# Reading a nanobody interface on the endoribonuclease YbeY

The target is YbeY from Fastidiosibacteraceae, a bacterial endoribonuclease involved in ribosomal RNA maturation; the sequence shown may be one domain of it.

Target, YbeY: MLEIDINNPNALYLPAEDKLNTWAEHTLKFLNKAQAIISIEVVNADEMQHYNNNYRAKDKPTNILSFPFEAPPGLPKDNETEHFLGDLIICPEVLQKEAKEQHKLLDAHWCHILIHGILHLVGYDHIDEEDALEMESIEIALLAELGIDNPYVEK

Starting binder, a nanobody: QVQLVESGGGLVQAGGSLRLSCAASGRIFGIYTEGWFRQAPGKEREFVAAILISLDKTYYADSVKGRFTISRDNAKNTVYLQMNSLKPEDTAVYYCAAFLRAPYGSPDSDGPSYWGQGTQVTVSS

Modelled complex:
Amino acid sequence: MLEIDINNPNALYLPAEDKLNTWAEHTLKFLNKAQAIISIEVVNADEMQHYNNNYRAKDKPTNILSFPFEAPPGLPKDNETEHFLGDLIICPEVLQKEAKEQHKLLDAHWCHILIHGILHLVGYDHIDEEDALEMESIEIALLAELGIDNPYVEK
Amino acid sequence: QVQLVESGGGLVQAGGSLRLSCAASGRIFGIYTEGWFRQAPGKEREFVAAILISLDKTYYADSVKGRFTISRDNAKNTVYLQMNSLKPEDTAVYYCAAFLRAPYGSPDSDGPSYWGQGTQVTVSS
């Protein structure tokens, strides 16, 4: 069972919540996660810039940050602590700007970035070329199953 | 830099109550667990209570469940531990801690964990 906890206190743009659930569930099914909990916080560009600078030393907003969960020592195990993948911090303003610049439908770009963030929560990375190709090919396959064109092809 | 400062410890008779506070200085980003731990003389440090902030859930060690309550005041950036029905076996140095996880792509580390200096709680029989 997938649970997505979305915190959007400033009512920033999101795709419909049922779309976000469908995209996340599709990704988690690929990952063989029968149960998963994900927290999503929706932030403005100023907040994202602060996160990105504080944690990655990059004084600019970015589209998404993925914070994998690791339980502190001695924390009791329950359904939440066993299945909580972590937090995604998403900035709609950056996603909108990227979609416009790359000539992509906004919701398609959101879908890609959500899949990308979830893959990072479970340990996929793209530091070296082989890992990047593996992660990108997973993203391409998942997006294709959702009817979304390969995001890595120039238009 | 984040610094955690505990207060509220002291000497209390069995059956009494104390409220510990843990104030954080600086801005904390990405915190998804804050909690209390304790260490009695000659024993290893043990978990007492925690808040998993992202899910707004609280957790307690079996030994304190029903007697202790953890809460957070976001405006004051402070975590509290209300300790009721205190027993001599609750005597320990109590530490607050914050466990952060760095986001993917951060240089060189898992997220930081911060610990306070500790506050003594002594429960007389």

Nothing here was measured: the structures are predicted, and each effect comes from comparing how a structure prediction model scores the interfaces. Numbering is sequential along each chain.

## The site and the starting contacts

The target offers a greasy, partly acidic surface. Strand residues I37, F67 and P68 lie near F69 and F84, and a proline-rich loop runs from P72 to P76. Around them sit the acids E70, D78, E80 and D87, while helix residues H50 and Y55 and the histidine H120 complete the site.

The binder meets this with all three CDRs. In CDR2, K57 forms salt bridges with the target's D78 and E80, Y59 packs against the loop and bonds to D78, and S54 hydrogen-bonds to D87. Framework F47 covers G74, L75 and P76. CDR1 reaches Y55, F69 and P72, and CDR3 runs past Y55 and F67 to H120.

## CDR2 over F69

The first design carries L52V. In the starting binder, L52 in CDR2 packs against the target's F69 and F84. Provided L52V is present, the binder's hold on the target is predicted to tighten, so this design becomes the incumbent. V52 now packs on L75 instead. Both side chains are nonpolar; the shorter one may simply fit better here.

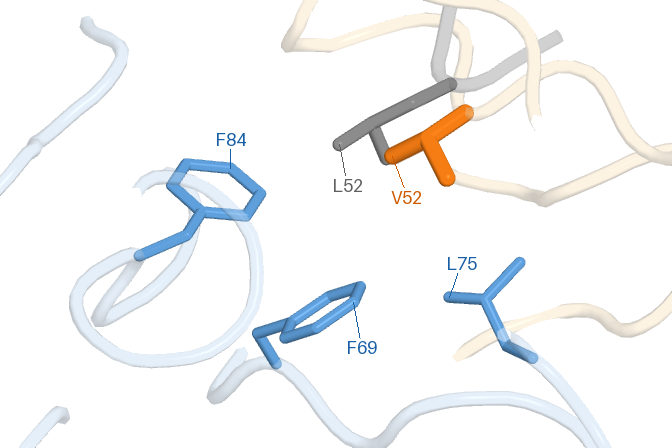
Close-up of L52V near the target's F69, L75 and F84, with the old side chain in gray, the new one in orange and the target's residues in blue. Here and below, any dashes link polar atoms that lie close in one sampled model; some don't hold up in repeat predictions, and the text doesn't count them.

## CDR1 and CDR3 around Y55

The next design carries F29E. F29, in CDR1, packs on the target's Y51, and its backbone hydrogen-bonds to Y55. Following F29E, the complex with the target is predicted to be equally stable, and the incumbent stays. E29 keeps the backbone bond and adds a hydrogen bond to H50, a polar contact that probably offsets the lost aromatic packing.

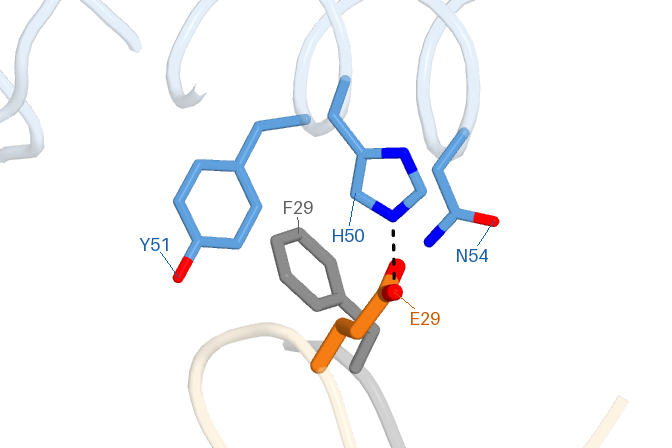
Close-up of F29E near the target's H50, Y51 and N54.

Two mutations come together next: I53L in CDR2, where I53 has no steady contact, and P103V in CDR3, where P103 packs on the target's Y55 and F67. With I53L and P103V introduced, the predicted affinity of the binder for the target holds steady, and neither is kept. L53 still touches nothing firmly, while V103 packs on Y55, L65 and F67. One nonpolar side chain seems able to stand in for another at 103.

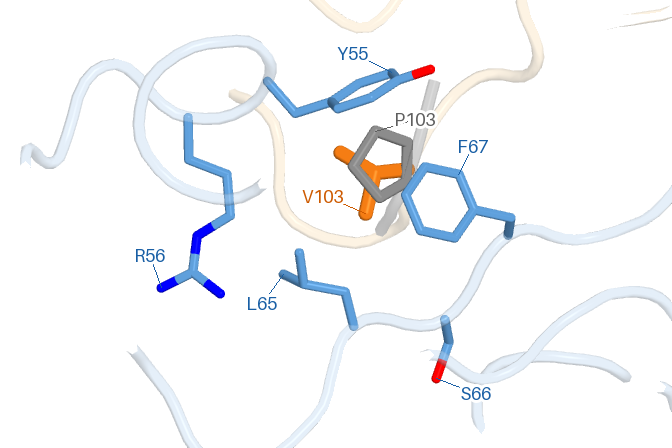
Close-up of P103V near the target's Y55, R56, L65, S66 and F67.

P103K puts a long, charged side chain at the same position, in place of the proline's packing on Y55 and F67. From what the model says, P103K likely has no effect on binding, and the incumbent stands. K103 only grazes S66 and P68. Binder residues F29, I31 and Y32 all make new contacts with Y55, which may compensate, although V52 loses L75.

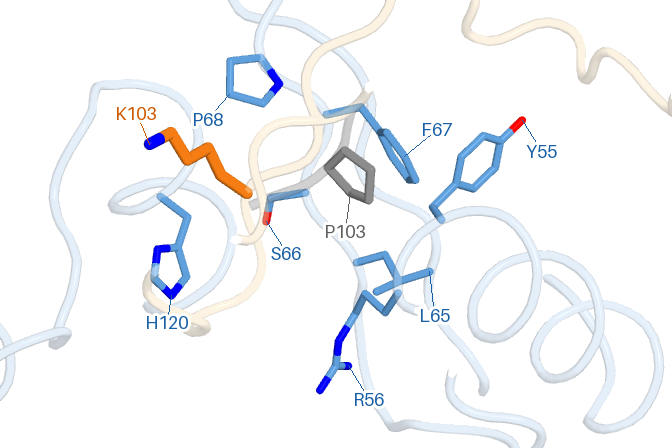
Close-up of P103K near the target's Y55, R56, L65, S66, F67, P68 and H120.

The following design pairs F29P with P103T, altering the CDR1 residue that packs on Y51 and the CDR3 residue that packs on Y55 and F67. Change: F29P and P103T. Predicted effect on the binder's hold on the target: looser. Both are dropped. Yet P29 and T103 keep the contacts of the residues they replace, and the only listed loss is a hydrogen bond from Y104 to the backbone of H126. The contacts do not really explain the drop, nor show which mutation is responsible.

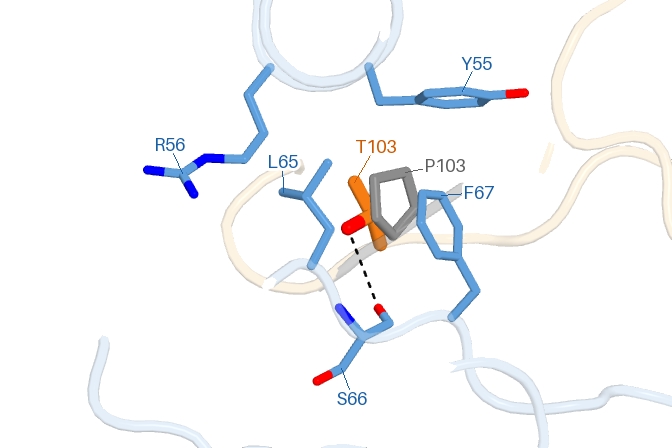
Close-up of P103T near the target's Y55, R56, L65, S66 and F67.

A102V and P107K are also tried together in CDR3. A102 sits only lightly against the target's Y55, F67 and P68, and P107 lightly against Y55. Provided A102V and P107K are present, the binder's hold on the target is predicted to stay as it was, and the incumbent remains. V102 is still a glancing neighbor of S66, F67 and P68, and K107 has no steady partner. Positions with so little contact probably have little to lose.

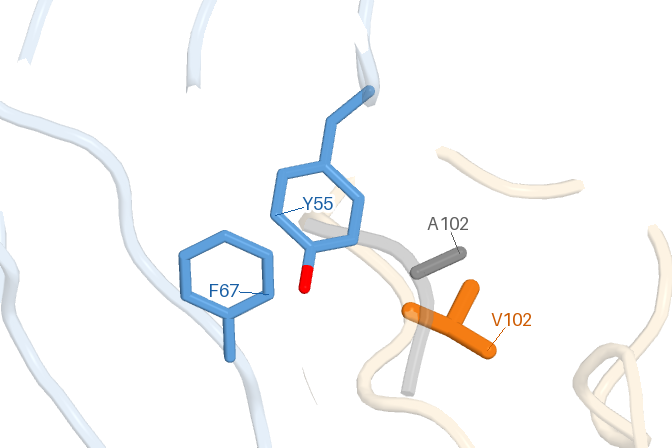
Close-up of A102V near the target's Y55 and F67.

F29D revisits CDR1 with a shorter acid, again replacing the packing on Y51 and the backbone bond to Y55. Following F29D, the complex with the target is predicted to be equally stable, so F29 stays in the incumbent. D29 hydrogen-bonds to H50 but gives up both older contacts. As with glutamate, a polar bond to the histidine may make up for what is lost.

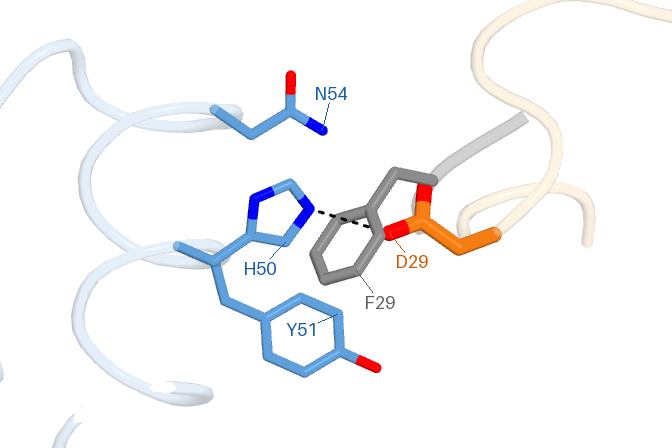
Close-up of F29D near the target's H50, Y51 and N54.

## CDR3 at H120 and H126

Y104L changes the CDR3 tyrosine that packs on the target's H120, D125 and H126 and hydrogen-bonds to H126; its backbone also pairs with that of S66. With Y104L introduced, the predicted affinity of the binder for the target holds steady, and the mutation is not carried forward. L104 keeps the backbone pairing and the packing on H120 and D125 but loses H126 entirely. The tyrosine's polar contacts there may therefore contribute little.

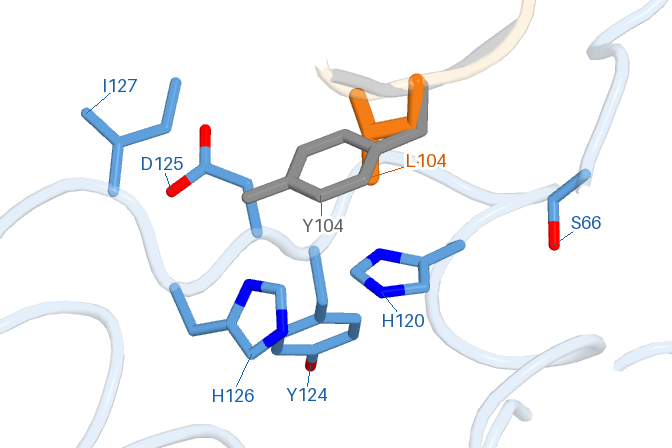
Close-up of Y104L near the target's S66, H120, Y124, D125, H126 and I127.

## CDR2 between E80 and F84

L55S alters a CDR2 leucine that packs on the target's E80 and F84. From what the model says, L55S likely diminishes binding, and the incumbent keeps its leucine. S55 merely brushes D5, S39 and F84. K57 gains a salt bridge with E3, but V52 loses L75 and S54 loses its packing on F84. A small polar side chain probably cannot replace the leucine's nonpolar bulk.

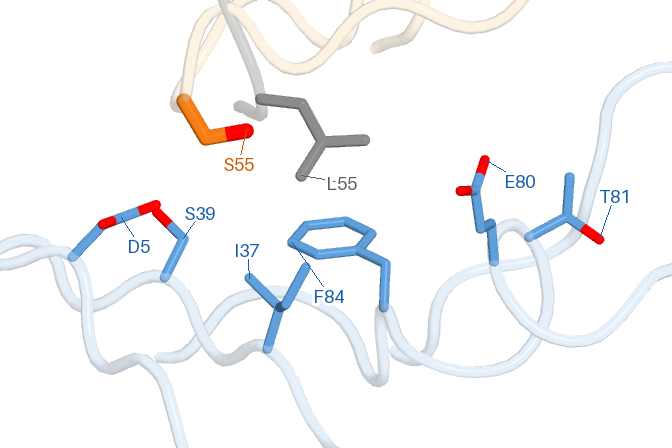
Close-up of L55S near the target's D5, I37, S39, E80, T81 and F84.

## CDR3 again, from H120 to E70

Y104R places a positive charge where the tyrosine contacts H120, D125 and H126. Change: Y104R. Predicted effect on the binder's hold on the target: neither tighter nor looser. The incumbent stays. R104 keeps the backbone pairing with S66, packs on P68, H120 and D125, and hydrogen-bonds to the backbone of H120. These contacts plausibly balance the loss of H126.

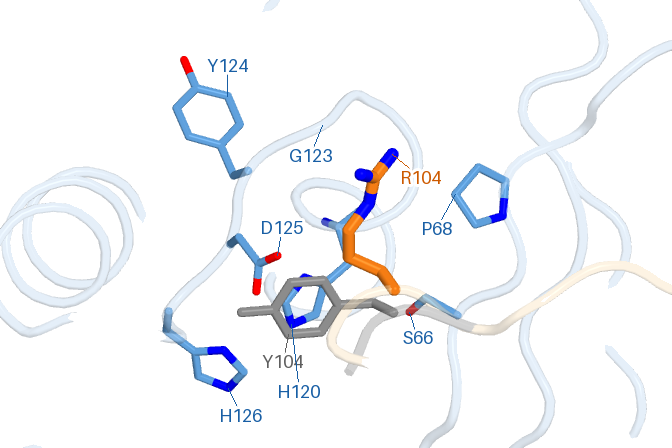
Close-up of Y104R near the target's S66, P68, H120, G123, Y124, D125 and H126.

L55P and R101V arrive together. L55 packs on E80 and F84, and R101, in CDR3, forms a salt bridge with E70. Provided L55P and R101V are present, the binder's hold on the target is predicted to loosen greatly, and both are discarded. The model does not place either new side chain with confidence, so no contacts can be read for them. Valine certainly cannot form the salt bridge, but the shares of blame remain unknown.

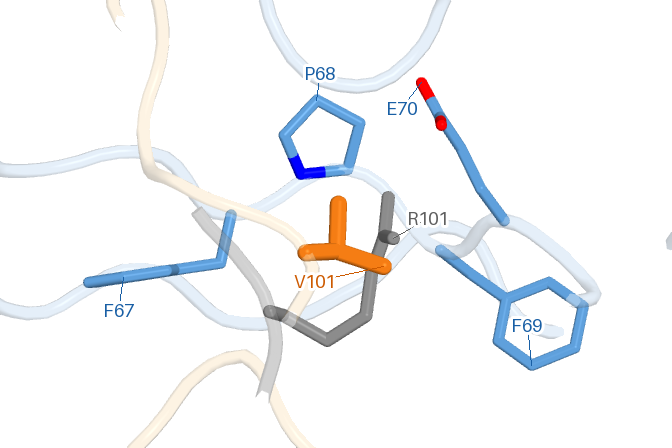
Close-up of R101V near the target's F67, P68, F69 and E70.

## CDR1 and CDR3 beside P72

T33G and S106T form the next pair. T33, in CDR1, packs on the target's P72, while S106, in CDR3, lightly touches Y55 and R56. Following T33G and S106T, the complex with the target is predicted to be less stable, and the incumbent holds its place. Neither new residue has a steady contact, and Y104 loses D125 and its hydrogen bonds to H126. Glycine has no side chain to cover P72, a likely part of the cost, though the pair cannot be separated.

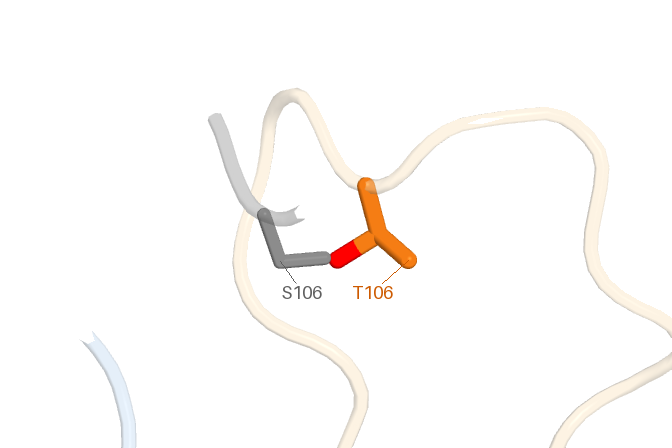
Close-up of S106T, with the old binder laid onto the new pose and no target residue close enough to be drawn.

## CDR2 between I37 and F84

L55Y tests a large aromatic residue in place of the leucine on E80 and F84. With L55Y introduced, the predicted affinity of the binder for the target falls, and L55 is retained. Y55 of the binder packs on the target's E3, D5, I37 and F84 and hydrogen-bonds to E3. Even so, the packing on E80 goes, as do V52's on L75 and S54's on F84. The bulkier ring may disturb its neighbors.

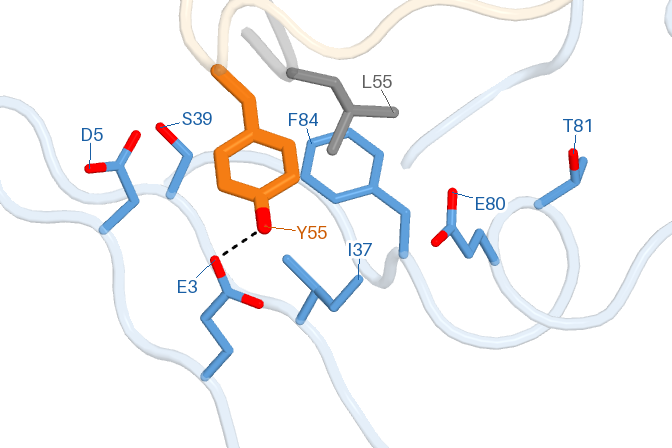
Close-up of L55Y near the target's E3, D5, I37, S39, E80, T81 and F84.

L55F is a similar ring without the hydroxyl, again replacing the packing on E80 and F84. From what the model says, L55F likely diminishes binding, and by a large margin; the incumbent is unchanged. F55 packs on I37 and F84, with the same losses at V52 and S54. Size again looks like the problem, and phenylalanine has no polar group to bond with E3.

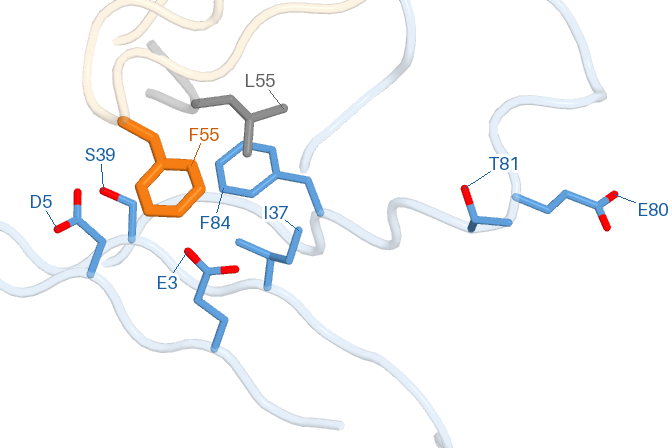
Close-up of L55F near the target's E3, D5, I37, S39, E80, T81 and F84.

## CDR1 and CDR3 across the strands

I31V trims a CDR1 residue that packs on the target's D87 and I89. Change: I31V. Predicted effect on the binder's hold on the target: neither tighter nor looser. I31 stays. V31 packs on F67 and D87, and the close similarity of the two nonpolar side chains probably accounts for the result.

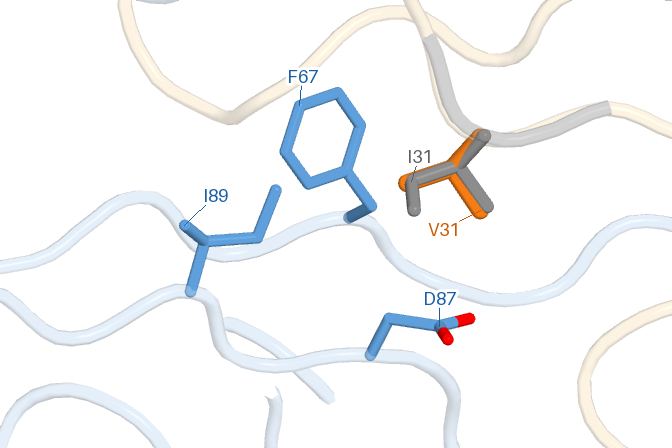
Close-up of I31V near the target's F67, D87 and I89.

F29E returns, now joined by Y104A. F29 packs on Y51 with a backbone bond to Y55; Y104 contacts H120, D125 and H126. Provided F29E and Y104A are present, the binder's hold on the target is predicted to tighten, and both enter the incumbent. E29 hydrogen-bonds to N54. A104 keeps the backbone pairing with S66 and packs on S66, P68 and H120, while R101 gains contacts with Y55 and F67. F29E alone made no difference earlier, so the gain may come from Y104A or from the combination; Y104A alone is untested.

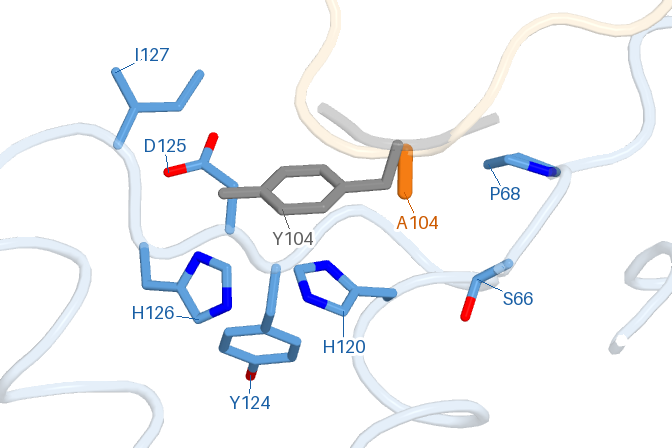
Close-up of Y104A near the target's S66, P68, H120, Y124, D125, H126 and I127.

Y32V changes a CDR1 tyrosine that packs on the target's F69 and E70 and hydrogen-bonds to the backbone of E70. Following Y32V, the complex with the target is predicted to be more stable, and the mutation is carried forward. V32 keeps F69 but gives up E70; L55 gains I37, while R101 loses a salt bridge with D87. A compact nonpolar side chain may suit F69 better than a partly polar one.

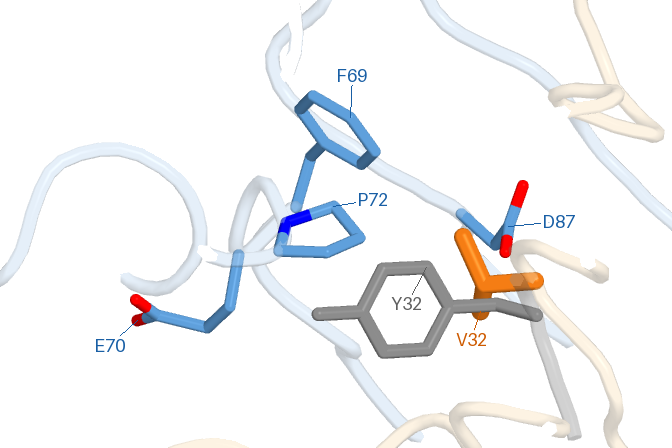
Close-up of Y32V near the target's F69, E70, P72 and D87.

## The finished interface

The best design combines L52V, F29E, Y104A and Y32V, and is predicted to bind far better than the starting binder.

Final binder: QVQLVESGGGLVQAGGSLRLSCAASGRIEGIVTEGWFRQAPGKEREFVAAIVISLDKTYYADSVKGRFTISRDNAKNTVYLQMNSLKPEDTAVYYCAAFLRAPAGSPDSDGPSYWGQGTQVTVSS

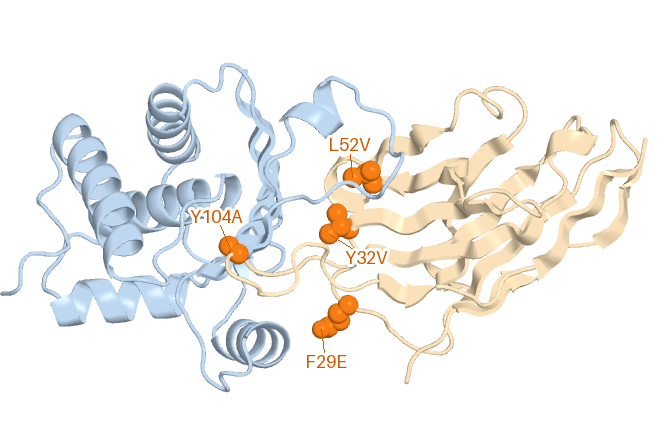
The whole final complex, with the target in pale blue, the binder in pale orange and the side chains that differ from the start as orange spheres.

## What this target wants from a binder

The predictions favor compact nonpolar side chains over the greasy center: valine at 52 and 32, and leucine at 55, where serine, tyrosine and phenylalanine each do worse. Proline at 55 was tried only alongside the loss of R101, so that pair is best avoided as a whole.

At the edges, the chemistry is more forgiving. Position 29 accepts phenylalanine or an acid near H50 and N54. Position 103 tolerates proline or lysine, and valine in a paired test; threonine there is suspect only in company with F29P. At 104, leucine and arginine match tyrosine, and alanine belongs to an improved pair. The backbone pairing with S66 persists in all three, so it may matter more than the side chain. T33 is worth keeping against P72, though its glycine test was also paired.

K57, facing D78 and E80, Y59 on the proline-rich loop and F47 beside it were never varied. Their contacts last from the first design to the final one, which makes them sensible anchors to preserve, not proven ones.